The starting design was a nanobody modelled against an Xre-domain antitoxin from Eubacteriales, with its CDR2 running along a target strand and its framework and CDR3 facing a helix near the target's N terminus.

Target sequence: MFAQTVKDIIEDNKNNGRVINQKDLAEILGMTKQSFSNKMQRDTFTVADVVKIADYLGMQLILKGENDYIIK

Starting nanobody: QVQLQESGGGLVQPGGSLRLSCAASGDTSGIDAMGWYRQSPGKQRELVATIIDGVLELHVYSVKGRFTISRENAKNAWYLQMNSLKPEDTGVYYCHASAEGRPTSWGQGTQVTVSS

The structures and all effects on binding described here were computed, not measured. Residues are numbered sequentially along each chain, without an antibody numbering scheme.

In CDR2, the binder's Val55, Glu57 and His59 made backbone hydrogen bonds with the target's Lys64, Ile62 and Gln60, respectively. Nearby, the binder's Asp32 and Ile52 rested on target Met1, while its Arg45, Thr104 and Trp106 met the helix carrying Gln4, Asp8 and Asp12. Each mutant was compared with the parent sequence, the best design up to that point.

The first mutant, p.Ser98Asp in CDR3, was predicted to bind far worse. Serine had only grazed target Gln4, and with aspartate no reliable pose emerged. The new carboxylate may have been repelled by the target's nearby Asp8.

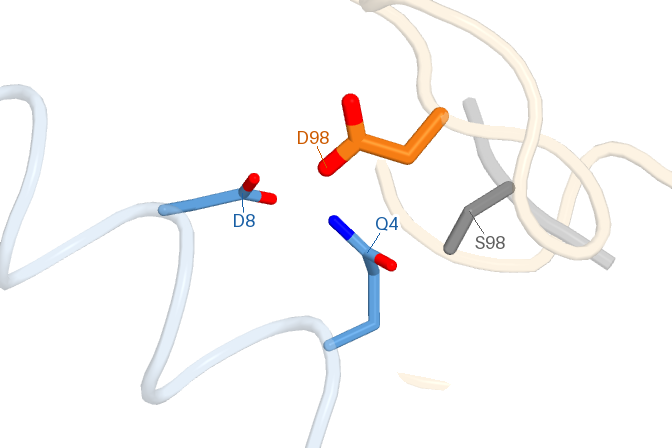
Position 98 in p.Ser98Asp near target Gln4 and Asp8, with the old side chain gray, the new one orange and target residues blue. In every panel, a dashed line is a polar contact in that particular model; the text follows the consensus of the predictions, so the two can differ.

Combining p.Leu56Pro in CDR2 with p.Gly101Gln in CDR3 made the modelled interaction much weaker. Leu56 had brushed target Ile62, Leu63, Lys64 and Ile71, and Gly101 had brushed Met1; the mutant could not be placed with confidence. Proline could distort the backbone pairing of CDR2, but the two mutations were not separated.

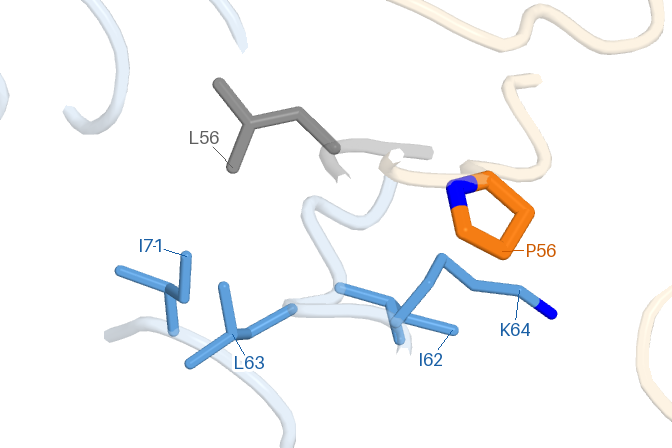
The p.Leu56Pro mutation, laid onto the parent's pose, beside target Ile62, Leu63, Lys64 and Ile71.

With p.Arg102Val in CDR3, predicted affinity was essentially unchanged. Arginine's faint contact with target Gln4 disappeared, and the binder's Ser98 gained a hydrogen bond to Asp8. The arginine apparently contributed little, and the parent was retained.

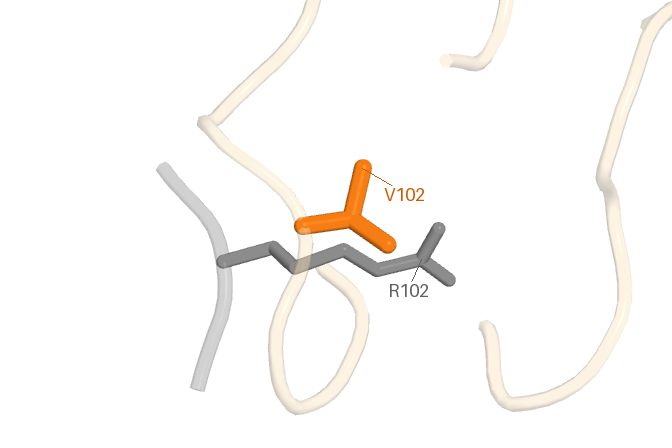
The p.Arg102Val site, with the old binder laid onto the new pose and no target residue close enough to draw.

The pair p.Glu57Ile and p.Gly101Met underperformed in silico. Besides its backbone bond to target Ile62, Glu57 had packed against Lys64 and formed a salt bridge with it, whereas Gly101 hardly reached Met1. The mutant's pose was uncertain. Losing the charge pair is a plausible cause, though methionine may have shared the blame.

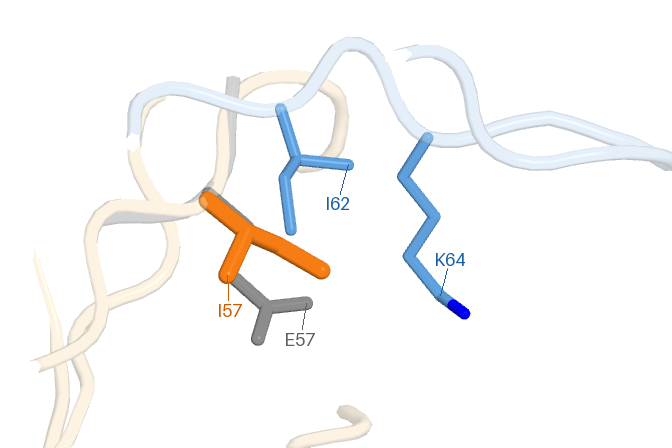
Position 57 in p.Glu57Ile with target Ile62 and Lys64.

Predicted affinity was far lower for p.Leu58Ser in CDR2. Leucine had lain against target Met59 and Leu61, and serine yielded no dependable pose. A small polar side chain probably left this hydrophobic patch poorly covered.

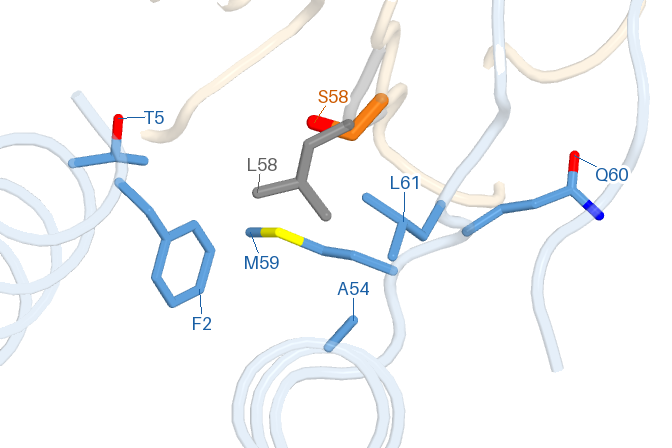
The p.Leu58Ser mutation, laid onto the parent's pose, among target residues including Met59, Gln60 and Leu61.

The p.Ser98Arg mutant came out far ahead in the prediction and became the parent sequence. Where serine had scarcely reached Gln4, arginine packed against it, hydrogen-bonded to Thr5 and the Met1 backbone, and formed a salt bridge with Asp8. Its length and positive charge seem well matched to this polar, acidic site, consistent with the earlier aspartate result.

The surrounding interface also adjusted. The binder's Tyr37 gained a hydrogen bond to target Asp12, Ile51 settled against Lys64, and Leu56 against Leu61. The salt bridge from binder Arg45 to Asp12 and the hydrogen bond from Thr104 to Asp8 were lost.

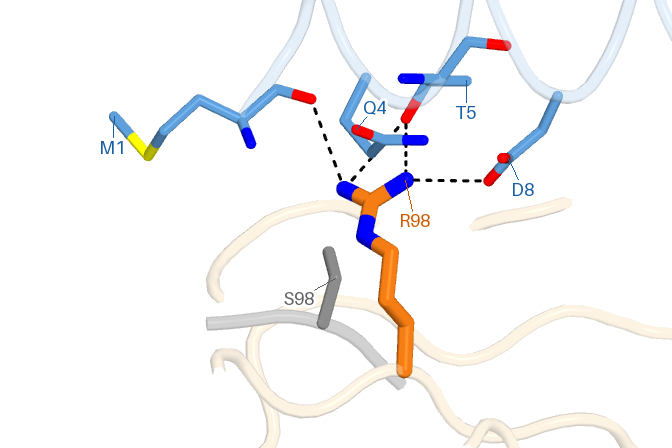
Position 98 in p.Ser98Arg with target Met1, Gln4, Thr5 and Asp8.

Together, p.Arg102Leu and p.Pro103Ala in CDR3 strengthened the modelled interaction, and both were carried forward. Neither old residue had held a steady contact in the parent. Leu102 now packed against target Gln4, while Ala103 stayed clear of the target. The added packing may have helped, as might a loop freed from proline's constraint, but neither mutation was tested alone.

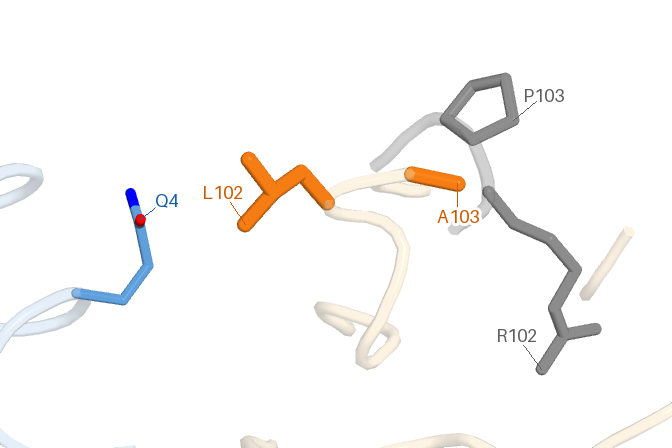
The p.Arg102Leu and p.Pro103Ala mutations near target Gln4, with the old binder laid onto the new pose.

In CDR1, p.Asp32Arg was predicted to bind much worse. In this parent, Asp32 hydrogen-bonded to the backbone of target Met1; arginine lay against Gln4 instead. The binder's Arg98 gained packing on Asp8, but Ile52 lost its hold on Met1 and Thr5, and Leu47 lost Ile9. A short hydrogen-bond acceptor seems to suit the start of the target chain better than a long cation.

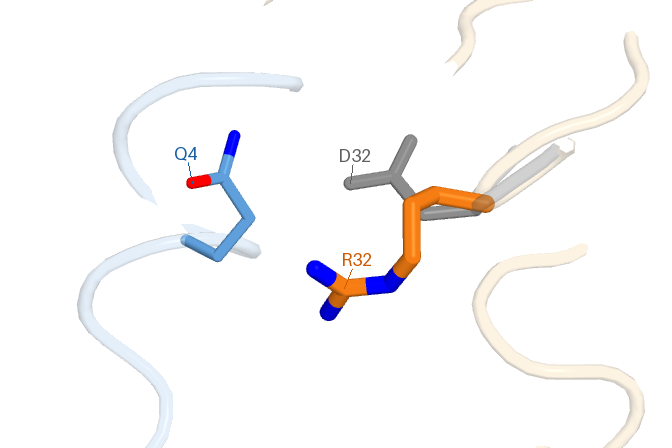
The p.Asp32Arg mutation near target Gln4, with the old binder laid onto the new pose.

At the same position, p.Asp32Lys fell far behind in the prediction. The bond to Met1 vanished, and lysine found no lasting partner. New contacts elsewhere, including binder Asp53 on target Met1 and Leu56 on Phe2, evidently did not compensate.

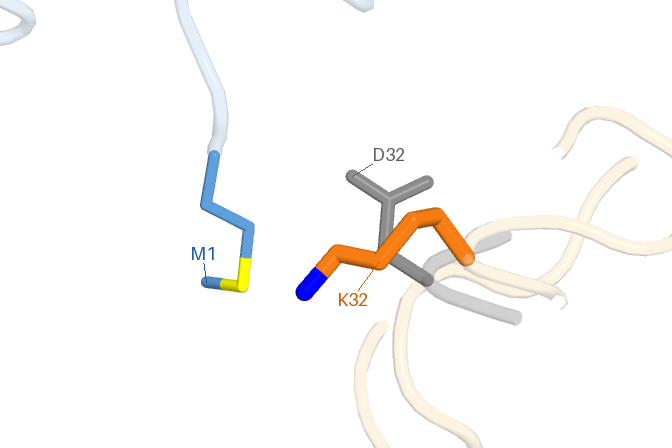
Position 32 in p.Asp32Lys with target Met1.

The aromatic substitution p.Asp32Phe gave much lower predicted affinity. The ring packed against target Met1 but could not replace the hydrogen bond, and the binder's Arg98 lost its own bonds to Met1 and Thr5, despite added packing elsewhere. Since phenylalanine is neutral, positive charge alone could not explain the results at position 32. All three replacements lacked aspartate's small size and its bond to the target backbone.

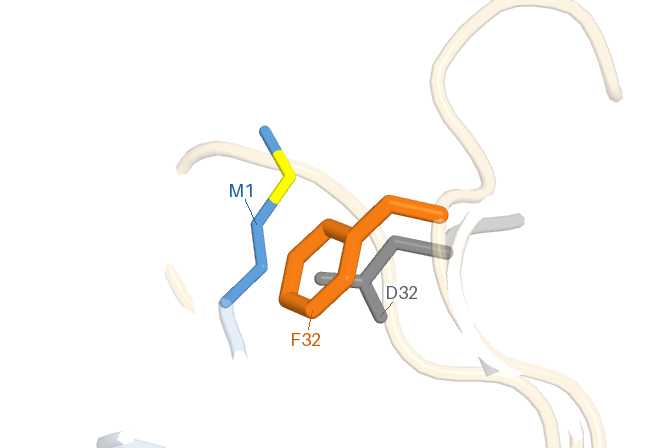
Position 32 in p.Asp32Phe with target Met1.

Back in CDR2, p.Glu57Leu underperformed by a wide margin in silico. Glutamate had engaged target Ile62 and Lys64, and leucine left the complex without a well-defined pose. Leucine can still make backbone hydrogen bonds, so this single mutation pointed to the side chain, most likely its salt bridge with Lys64.

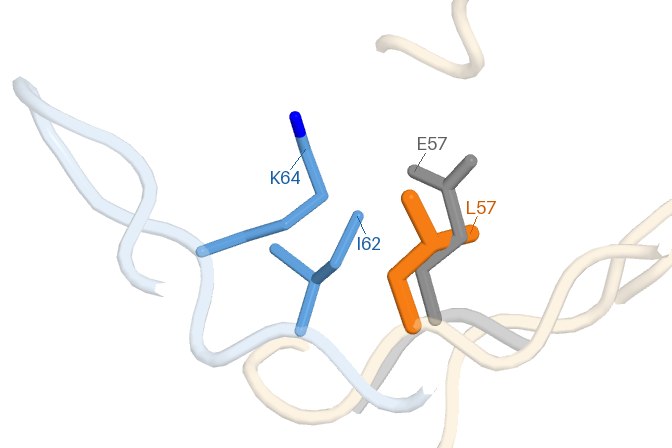
Position 57 in p.Glu57Leu with target Ile62 and Lys64.

The modelled interaction became far weaker with p.Leu56Glu. Leu56 had packed against target Leu61, and no trustworthy pose was found for glutamate. Pressing a charge against that nonpolar surface would probably be costly.

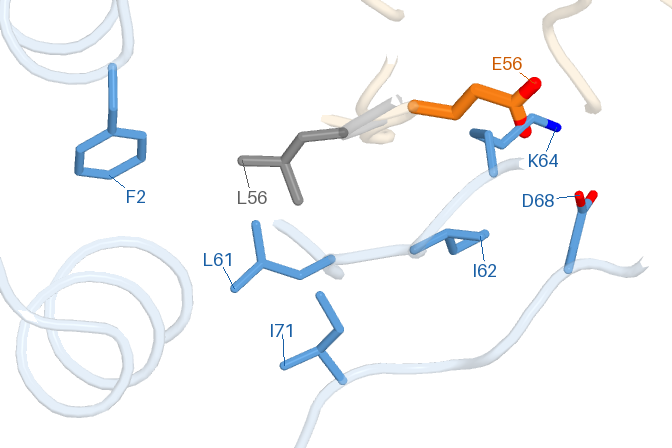
The p.Leu56Glu mutation, laid onto the parent's pose, among target residues including Phe2, Leu61, Ile62 and Asp68.

The more conservative p.Leu56Val was predicted to bind far worse. Valine only skimmed target Leu61, Ile62 and Lys64. The binder also lost the Asp32 bond to Met1 and the packing of Ile51 on Lys64 and Ile52 on Phe2, while its Glu57 came near the like-charged target Asp68. Hydrophobicity alone thus seemed insufficient, and leucine's reach and shape may have helped seat the loop.

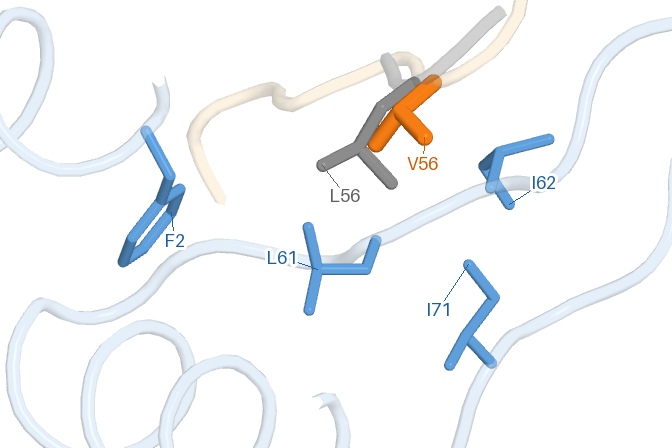
Position 56 in p.Leu56Val with target Phe2, Leu61, Ile62 and Ile71.

The reversion p.Arg98Ser lowered predicted affinity sharply. Serine hydrogen-bonded to target Asp8 but replaced neither the salt bridge nor the contacts with Met1, Gln4 and Thr5. Some packing appeared elsewhere, but the binder's Asp32 and Tyr37 lost their bonds to Met1 and Asp12, suggesting that arginine also steadied the surrounding interface.

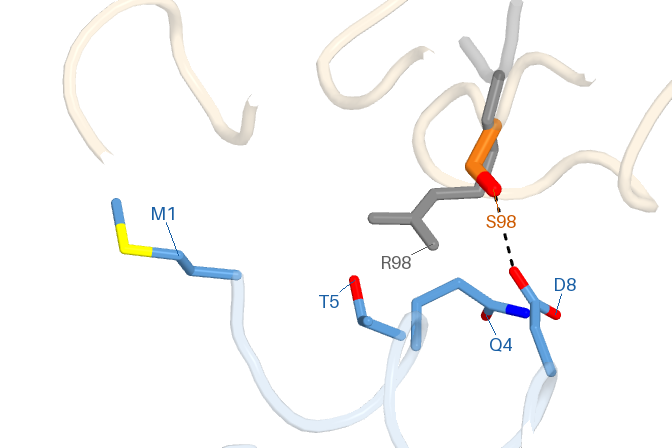
Position 98 in p.Arg98Ser with target Met1, Gln4, Thr5 and Asp8.

In CDR3, p.Gly101Asp outperformed the parent sequence in silico and took its place. Neither glycine nor aspartate made a steady contact with the target, so the contacts did not explain the gain. An effect on the loop's conformation is possible.

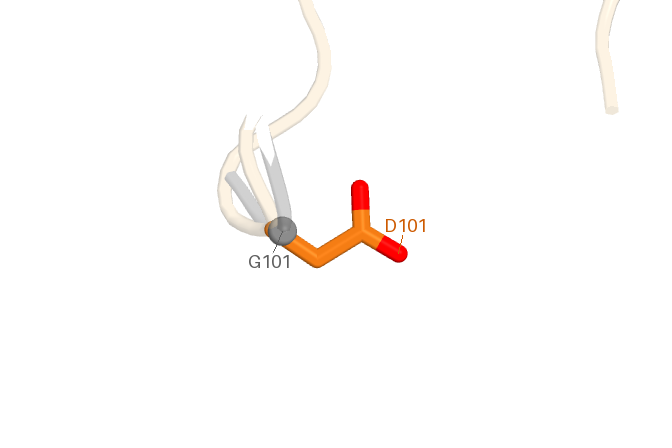
The p.Gly101Asp site, with no target residue close enough to draw.

With p.Ile52Phe in CDR2, the design came out far behind in the prediction. Isoleucine had nestled against target Met1, Phe2 and Thr5, whereas phenylalanine gave no convincing pose. The larger, rigid ring may not have fitted that space.

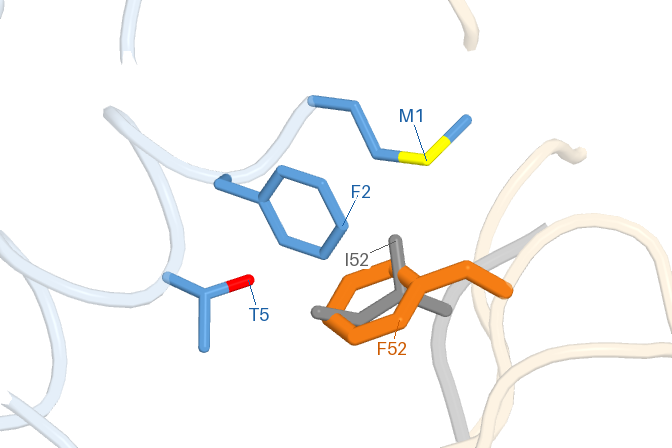
Position 52 in p.Ile52Phe with target Met1, Phe2 and Thr5.

The best design overall carried p.Ser98Arg, p.Gly101Asp, p.Arg102Leu and p.Pro103Ala, all in CDR3. It was predicted to bind far better than the starting nanobody, with a confidently modelled interface.

Final nanobody: QVQLQESGGGLVQPGGSLRLSCAASGDTSGIDAMGWYRQSPGKQRELVATIIDGVLELHVYSVKGRFTISRENAKNAWYLQMNSLKPEDTGVYYCHARAEDLATSWGQGTQVTVSS

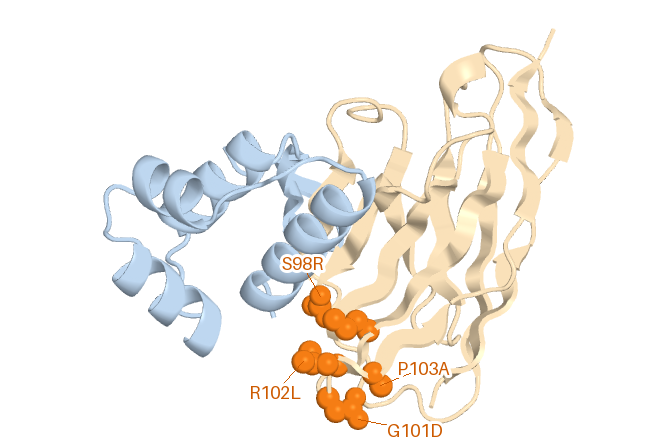
The final complex, with the target pale blue, the binder pale orange and side chains that differ from the start shown as orange spheres.

For this target, the predictions favor a binder that engages both the N-terminal region and the strand from Met59 to Lys64. At the N-terminal end, they favor arginine at binder position 98, reaching Met1, Gln4, Thr5 and Asp8; aspartate at 32, bonding to the Met1 backbone; and isoleucine at 52, fitting against Met1, Phe2 and Thr5. Leu102 with Ala103 was also favored, as was Asp101, though only Leu102 among them touched the target.

Along the strand, the predictions favor keeping the backbone pairing of CDR2, with leucines at binder positions 56 and 58 covering the target's nonpolar Leu61 and Met59, and glutamate at 57 opposite Lys64. Framework contacts, including binder Tyr37 with target Asp12, Glu46 with Arg18 and Tyr61 with Asp55, completed the modelled interface but were not tested by mutation. The predictions argue against serine or an acid at 98, cationic or bulky residues at 32, an aromatic ring at 52, shorter or polar replacements for the CDR2 leucines, and a hydrophobic residue at 57.